Engineer: An arginine stands among aspartates on the strands of our target, immunity protein 8 of a polymorphic toxin system from Actinomycetes. Its sequence is: MINGGRAALKSLDLDPDPSTLPGDPSEFALIARMIVGPPDSPGEESFDVTVCSPEWLAKTCREVGGIYNARHHVVVRVEDFDVRKLRAWLAARVNEVEADTWSEIGERLGRVGYWEFEDYRT

The starting design is a helical minibinder of 63 residues: ESMEELDRLSEELIEVDAPFMGPERRRVLLANLRMARRRAEQGGLESEIADVRRRIARLRAAQ

How does it sit against that arginine?

Analyst: All the structures and outcomes here are computed, and none is measured. The arginine is the target's R33, with D13, D15 and D48 nearby. The binder lays helix 2 across these strands, while helix 3 reaches a target loop carrying E116, F117 and Y120. Each design is compared with the incumbent, the best so far.

Engineer: What does N to D at position 32, in helix 2, do?

Analyst: Predicted affinity is lower. The binder's N32 rests against target R33 and hydrogen-bonds to D48, whereas the edited design cannot be placed reliably. Aspartate probably hurts by replacing a hydrogen-bond donor with a negative charge beside D48.

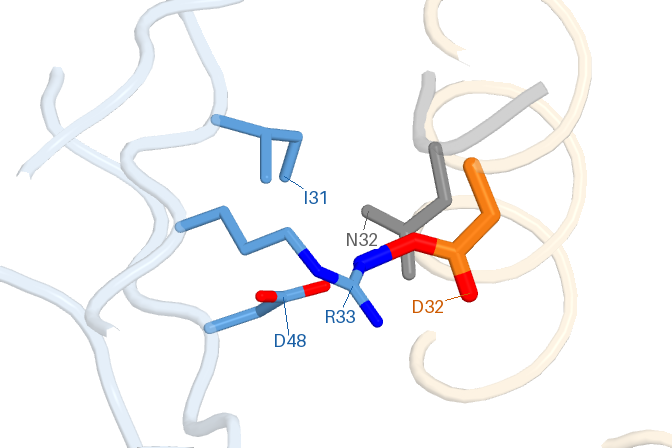
N to D at position 32 near target I31, R33 and D48, with the old side chain gray, the new one orange and target residues blue. These views use one predicted model apiece and draw its polar contacts as dashes; the discussion ignores those that don't recur across predictions.

Engineer: And E to D at position 24, early in that helix?

Analyst: It is predicted to be harmless, with no gain. E24 hydrogen-bonds to target H72 and leans on Y114. The shorter aspartate only grazes Y68, and the binder's V28 also leaves Y114, so these contacts seem dispensable.

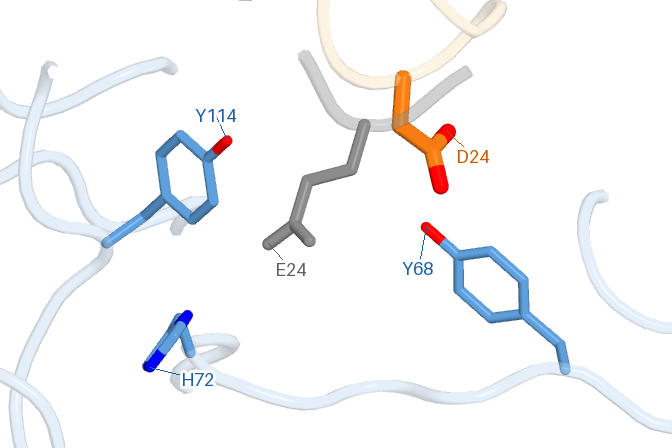
E to D at position 24, with target Y68, H72 and Y114.

Engineer: How about R to L at position 38?

Analyst: That design is less likely to bind, by the model. From helix 2, R38 hydrogen-bonds to the backbone of target L14 and forms a salt bridge with D15. Leucine can do neither, which may be why no dependable pose emerges.

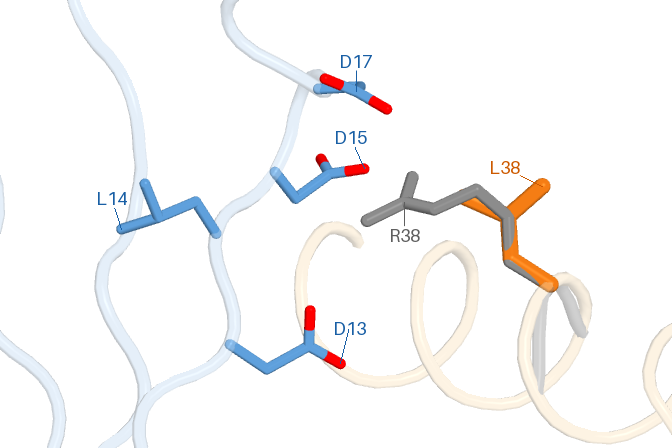
R to L at position 38, overlaid on the earlier pose, with target D13, L14, D15 and D17.

Engineer: What happens with A to L at position 31?

Analyst: The predicted effect is negative. The binder's A31 fits against target D15 and I31, and with leucine the model is unsure how the proteins meet. I infer that helix 2 lies too close to the strands here for the extra bulk.

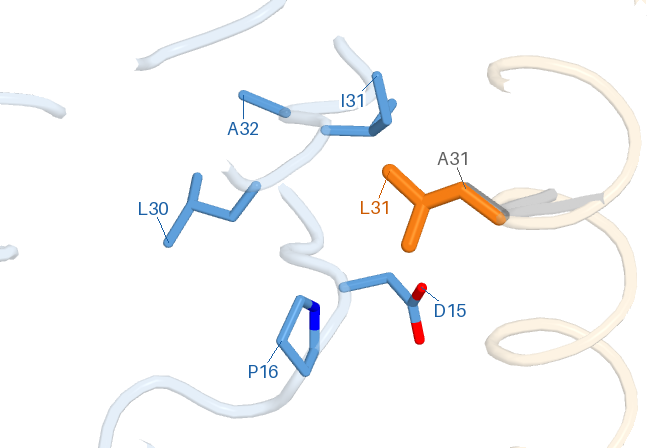
A to L at position 31, overlaid on the earlier pose, with target D15, P16, L30, I31 and A32.

Engineer: Over in helix 3, what about R to V at position 55?

Analyst: Predicted affinity is about the same. R55 lies against target E116 and pairs with its charge, but is also near the positive R33. Valine makes no lasting contact, while the binder's R58 picks up a salt bridge to E116, which may compensate. The starting design remains the incumbent.

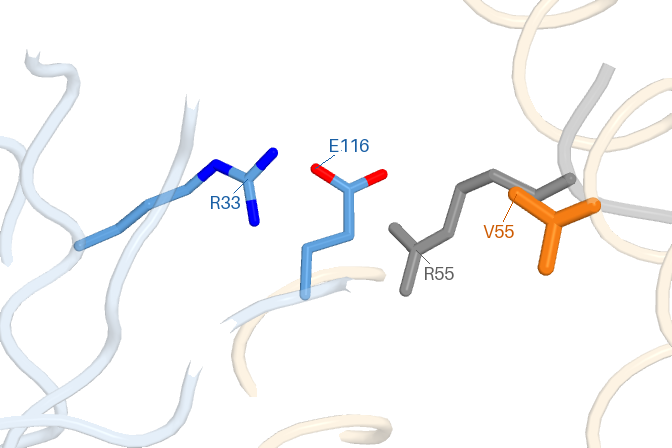
R to V at position 55, with target R33 and E116.

Engineer: And D to R at position 51, in the same helix?

Analyst: The predicted effect is strongly positive, and this becomes the incumbent. The aspartate has no stable partner on the target. Arginine reaches across target I35 and forms a salt bridge with E44, apparently outweighing its closeness to R33.

The pose also shifts. The binder's V28 gains target I31, and its N32 adds a hydrogen bond to S46 and packing against D48. Meanwhile, binder E24 lets go of target H72, and binder R25 of target Y120. The benefit may partly reflect this reseating.

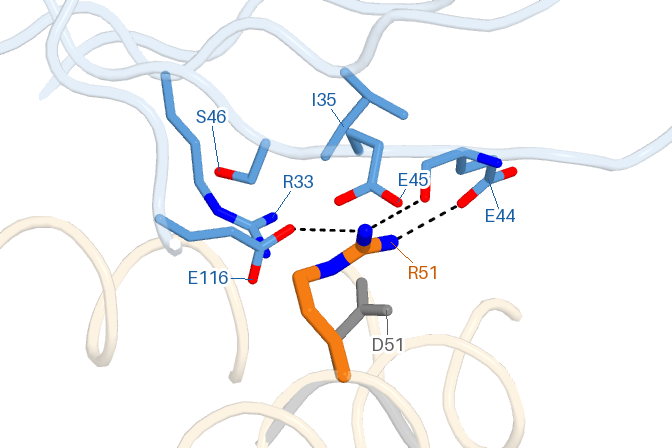
D to R at position 51, with the old binder overlaid on the new pose, near target R33, I35, E44, E45, S46 and E116.

Engineer: With R51 in place, what does M to I at position 35 do?

Analyst: Predicted affinity is higher, so the edit is kept. This helix 2 methionine covers target D13, L14, D15, I31 and R33, and isoleucine keeps all but I31. Its neighbours R34 and R39 now settle against target D15 and D13, respectively, though binder R25 and N32 lose their hydrogen bonds to target Y114 and S46, and N32 its packing on D48. A compact, less flexible hydrophobic side chain may seat this stretch more snugly.

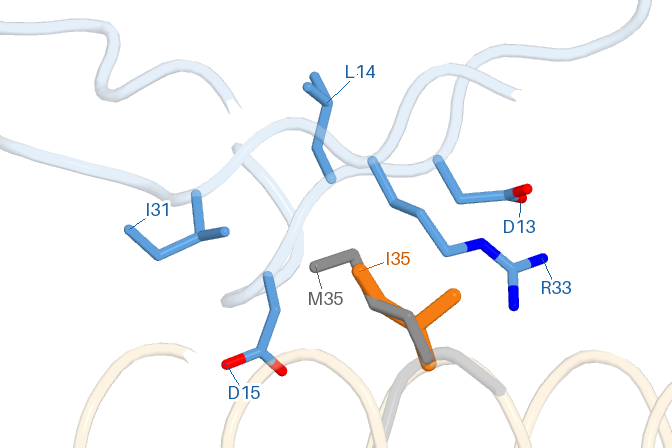
M to I at position 35, with target D13, L14, D15, I31 and R33.

Engineer: What about A to L at position 62, near the end of helix 3?

Analyst: By the model, it is much less likely to bind. A62 touches target Y120, and the leucine design has no convincing placement. The larger side chain plausibly crowds that ring.

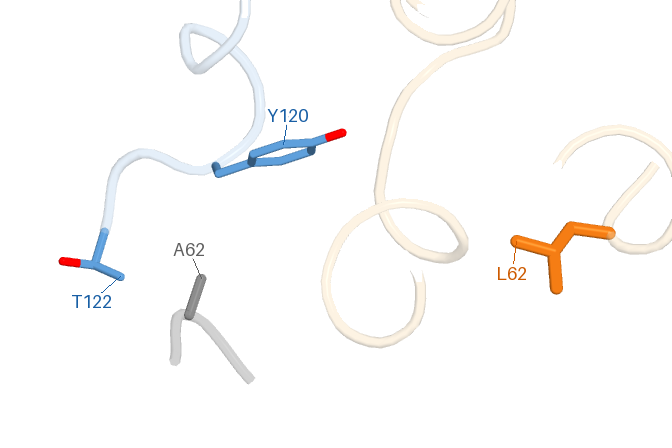
A to L at position 62, overlaid on the earlier pose, with target Y120 and T122.

Engineer: And D to A at position 17, in helix 1?

Analyst: It is predicted to be helpful, and joins R51 and I35 in the incumbent. The binder's D17 touches and hydrogen-bonds to target Y120. Alanine makes a hydrogen bond to it through the backbone, and binder R55 gains packing against target E116. Shedding a negative charge near an acidic target loop may be the advantage.

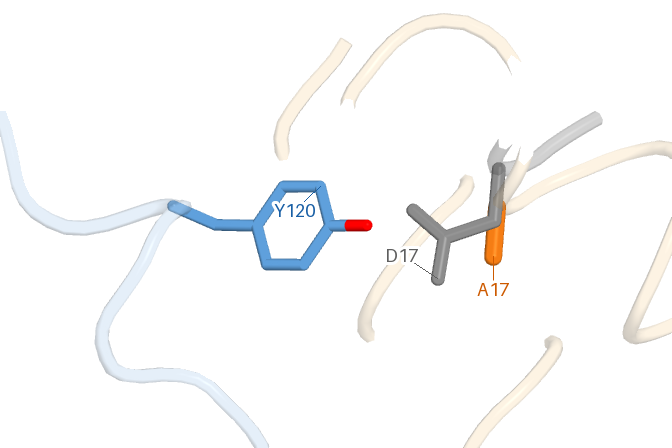
D to A at position 17, with target Y120.

Engineer: How does F to Y at position 20 fare, in the loop after helix 1?

Analyst: The predicted effect is neutral. Either ring rests on target Y120, and the added hydroxyl finds no evident partner.

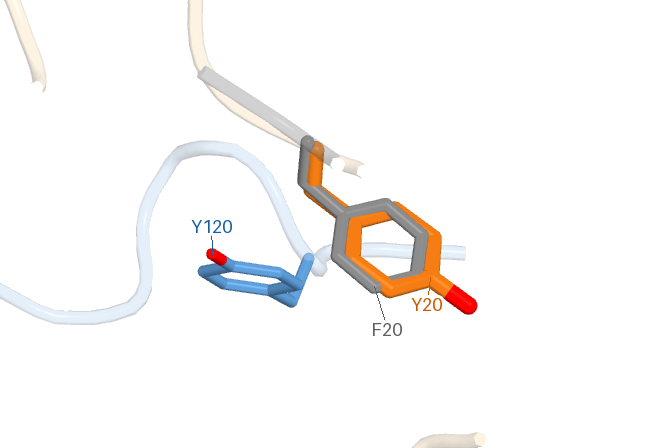
F to Y at position 20, with target Y120.

Engineer: And F to M at position 20?

Analyst: Predicted affinity hardly changes. Methionine does not hold the phenylalanine's contact with target Y120, suggesting that this contact contributes little. F20 stays.

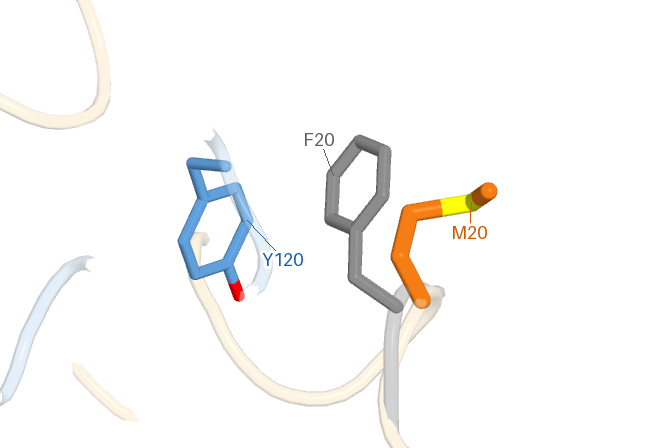
F to M at position 20, with target Y120.

Engineer: Back in helix 2, what about R to M at position 39?

Analyst: That is predicted to be harmful. R39 lies along target D13 and forms a salt bridge with it, despite being near R33. Methionine keeps the packing and removes the like-charge approach, but loses the bridge. The charge pairing therefore seems worth more than the repulsion costs.

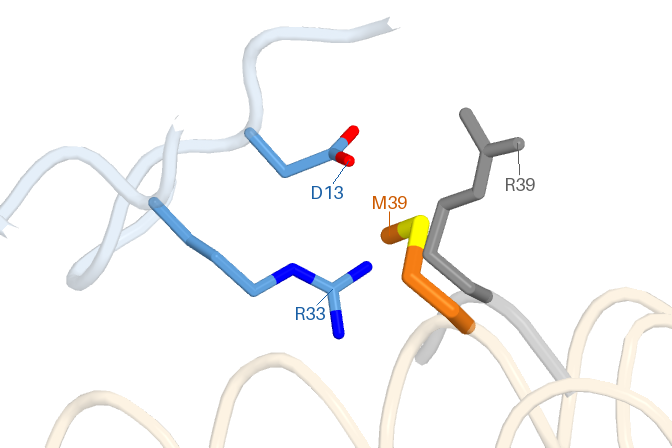
R to M at position 39, with target D13 and R33.

Engineer: What does E to Y at position 48, in helix 3, do?

Analyst: Predicted affinity is far lower. The binder's E48 forms a salt bridge with target R33, while tyrosine finds no settled contact. Binder R55 ends up near R33, and binder A17, R38 and R39 lose, respectively, a hydrogen bond to target Y120 and packing against target D17 and D13. The glutamate probably makes R33 tolerable among the binder's arginines.

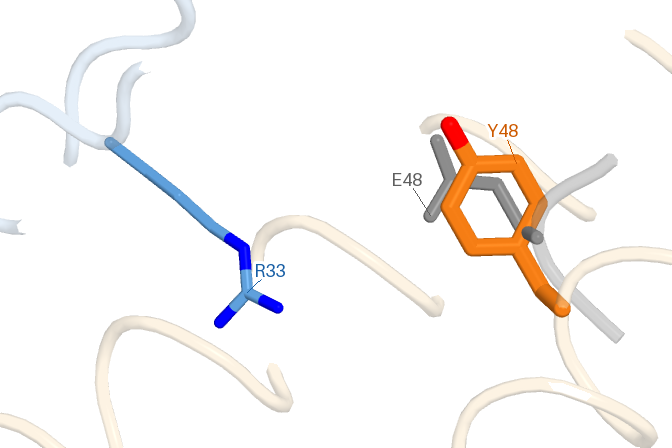
E to Y at position 48, with target R33.

Engineer: And F to L at position 20?

Analyst: It is about as likely to bind as the incumbent, by the model. Leucine leans on target Y120 as phenylalanine does, so an aromatic ring appears unnecessary here.

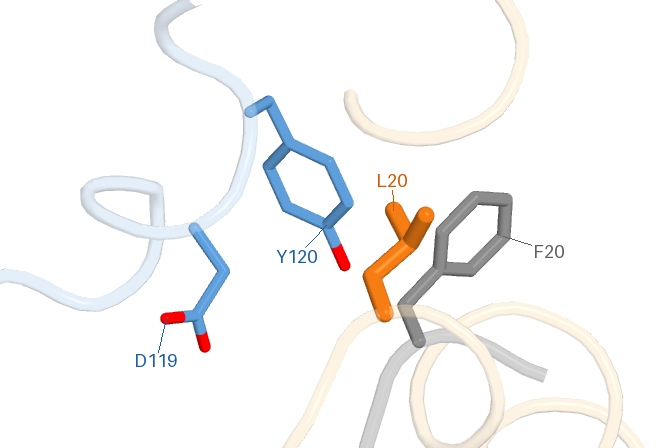
F to L at position 20, with target D119 and Y120.

Engineer: How about N to Q at position 32?

Analyst: The edit is predicted to be harmless, though it is not carried forward. Glutamine gives up the asparagine's packing against target R33 but retains the hydrogen bond to D48. Together with the aspartate result, this suggests that a neutral donor matters more than exact length.

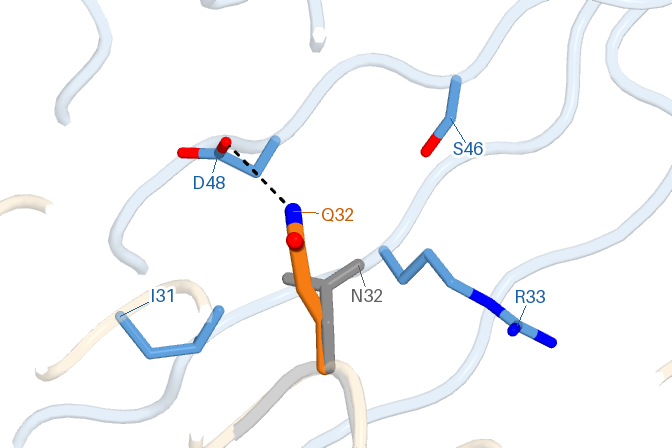
N to Q at position 32, with target I31, R33, S46 and D48.

Engineer: And R to L at position 55?

Analyst: The predicted effect is strongly negative. In the incumbent, R55 lies against target E116 and F117 and forms a salt bridge with E116, and with leucine the model finds no trustworthy pose. Losing the charge is not a full explanation, since valine is tolerated in the starting design. The shifted pose may depend more on R55, or leucine may fit poorly, and the contacts cannot tell these apart.

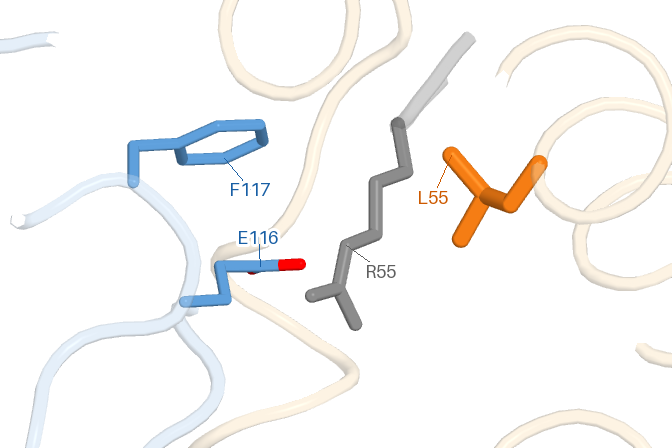
R to L at position 55, overlaid on the earlier pose, with target E116 and F117.

Engineer: Which design comes out best overall?

Analyst: The one combining D to R at position 51, M to I at position 35 and D to A at position 17. Its modelled interface is confident, and it is much more likely to bind than the start, by the model. Its sequence is: ESMEELDRLSEELIEVAAPFMGPERRRVLLANLRIARRRAEQGGLESEIARVRRRIARLRAAQ

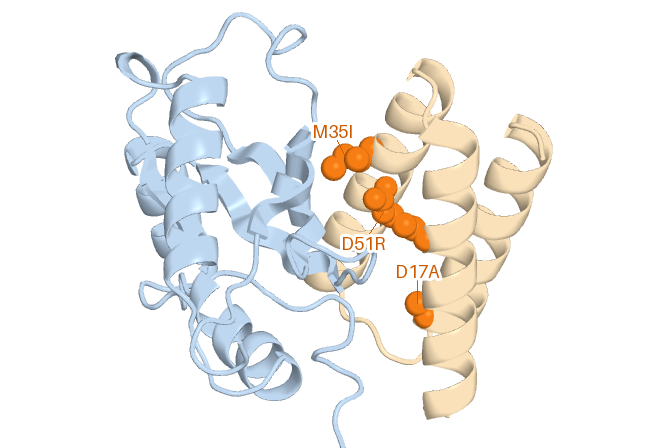
The final complex, with the target pale blue, the binder pale orange and side chains that differ from the start as orange spheres.

Engineer: So what does this target want from a binder?

Analyst: The predictions favor arginines facing its acidic residues and an acid facing its R33. On binder helix 2, that means R38 at the backbone of target L14 and R39 at target D13. They also favor a compact hydrophobic residue at binder position 35, a small one at 31, and a neutral amide at 32 for target D48.

On helix 3, they favor binder E48 against target R33, binder R51 against target E44 and, in this pose, binder R55 against target E116. Beside target Y120, alanine suits binder positions 17 and 62. Position 20 tolerates varied side chains, and 24 accepts a shorter acid. The things to avoid are leucine's bulk at 31 or 62, a negative charge at 32, and hydrophobic replacements for the charged residues at 38, 39 and 48, or at 55 in the final pose.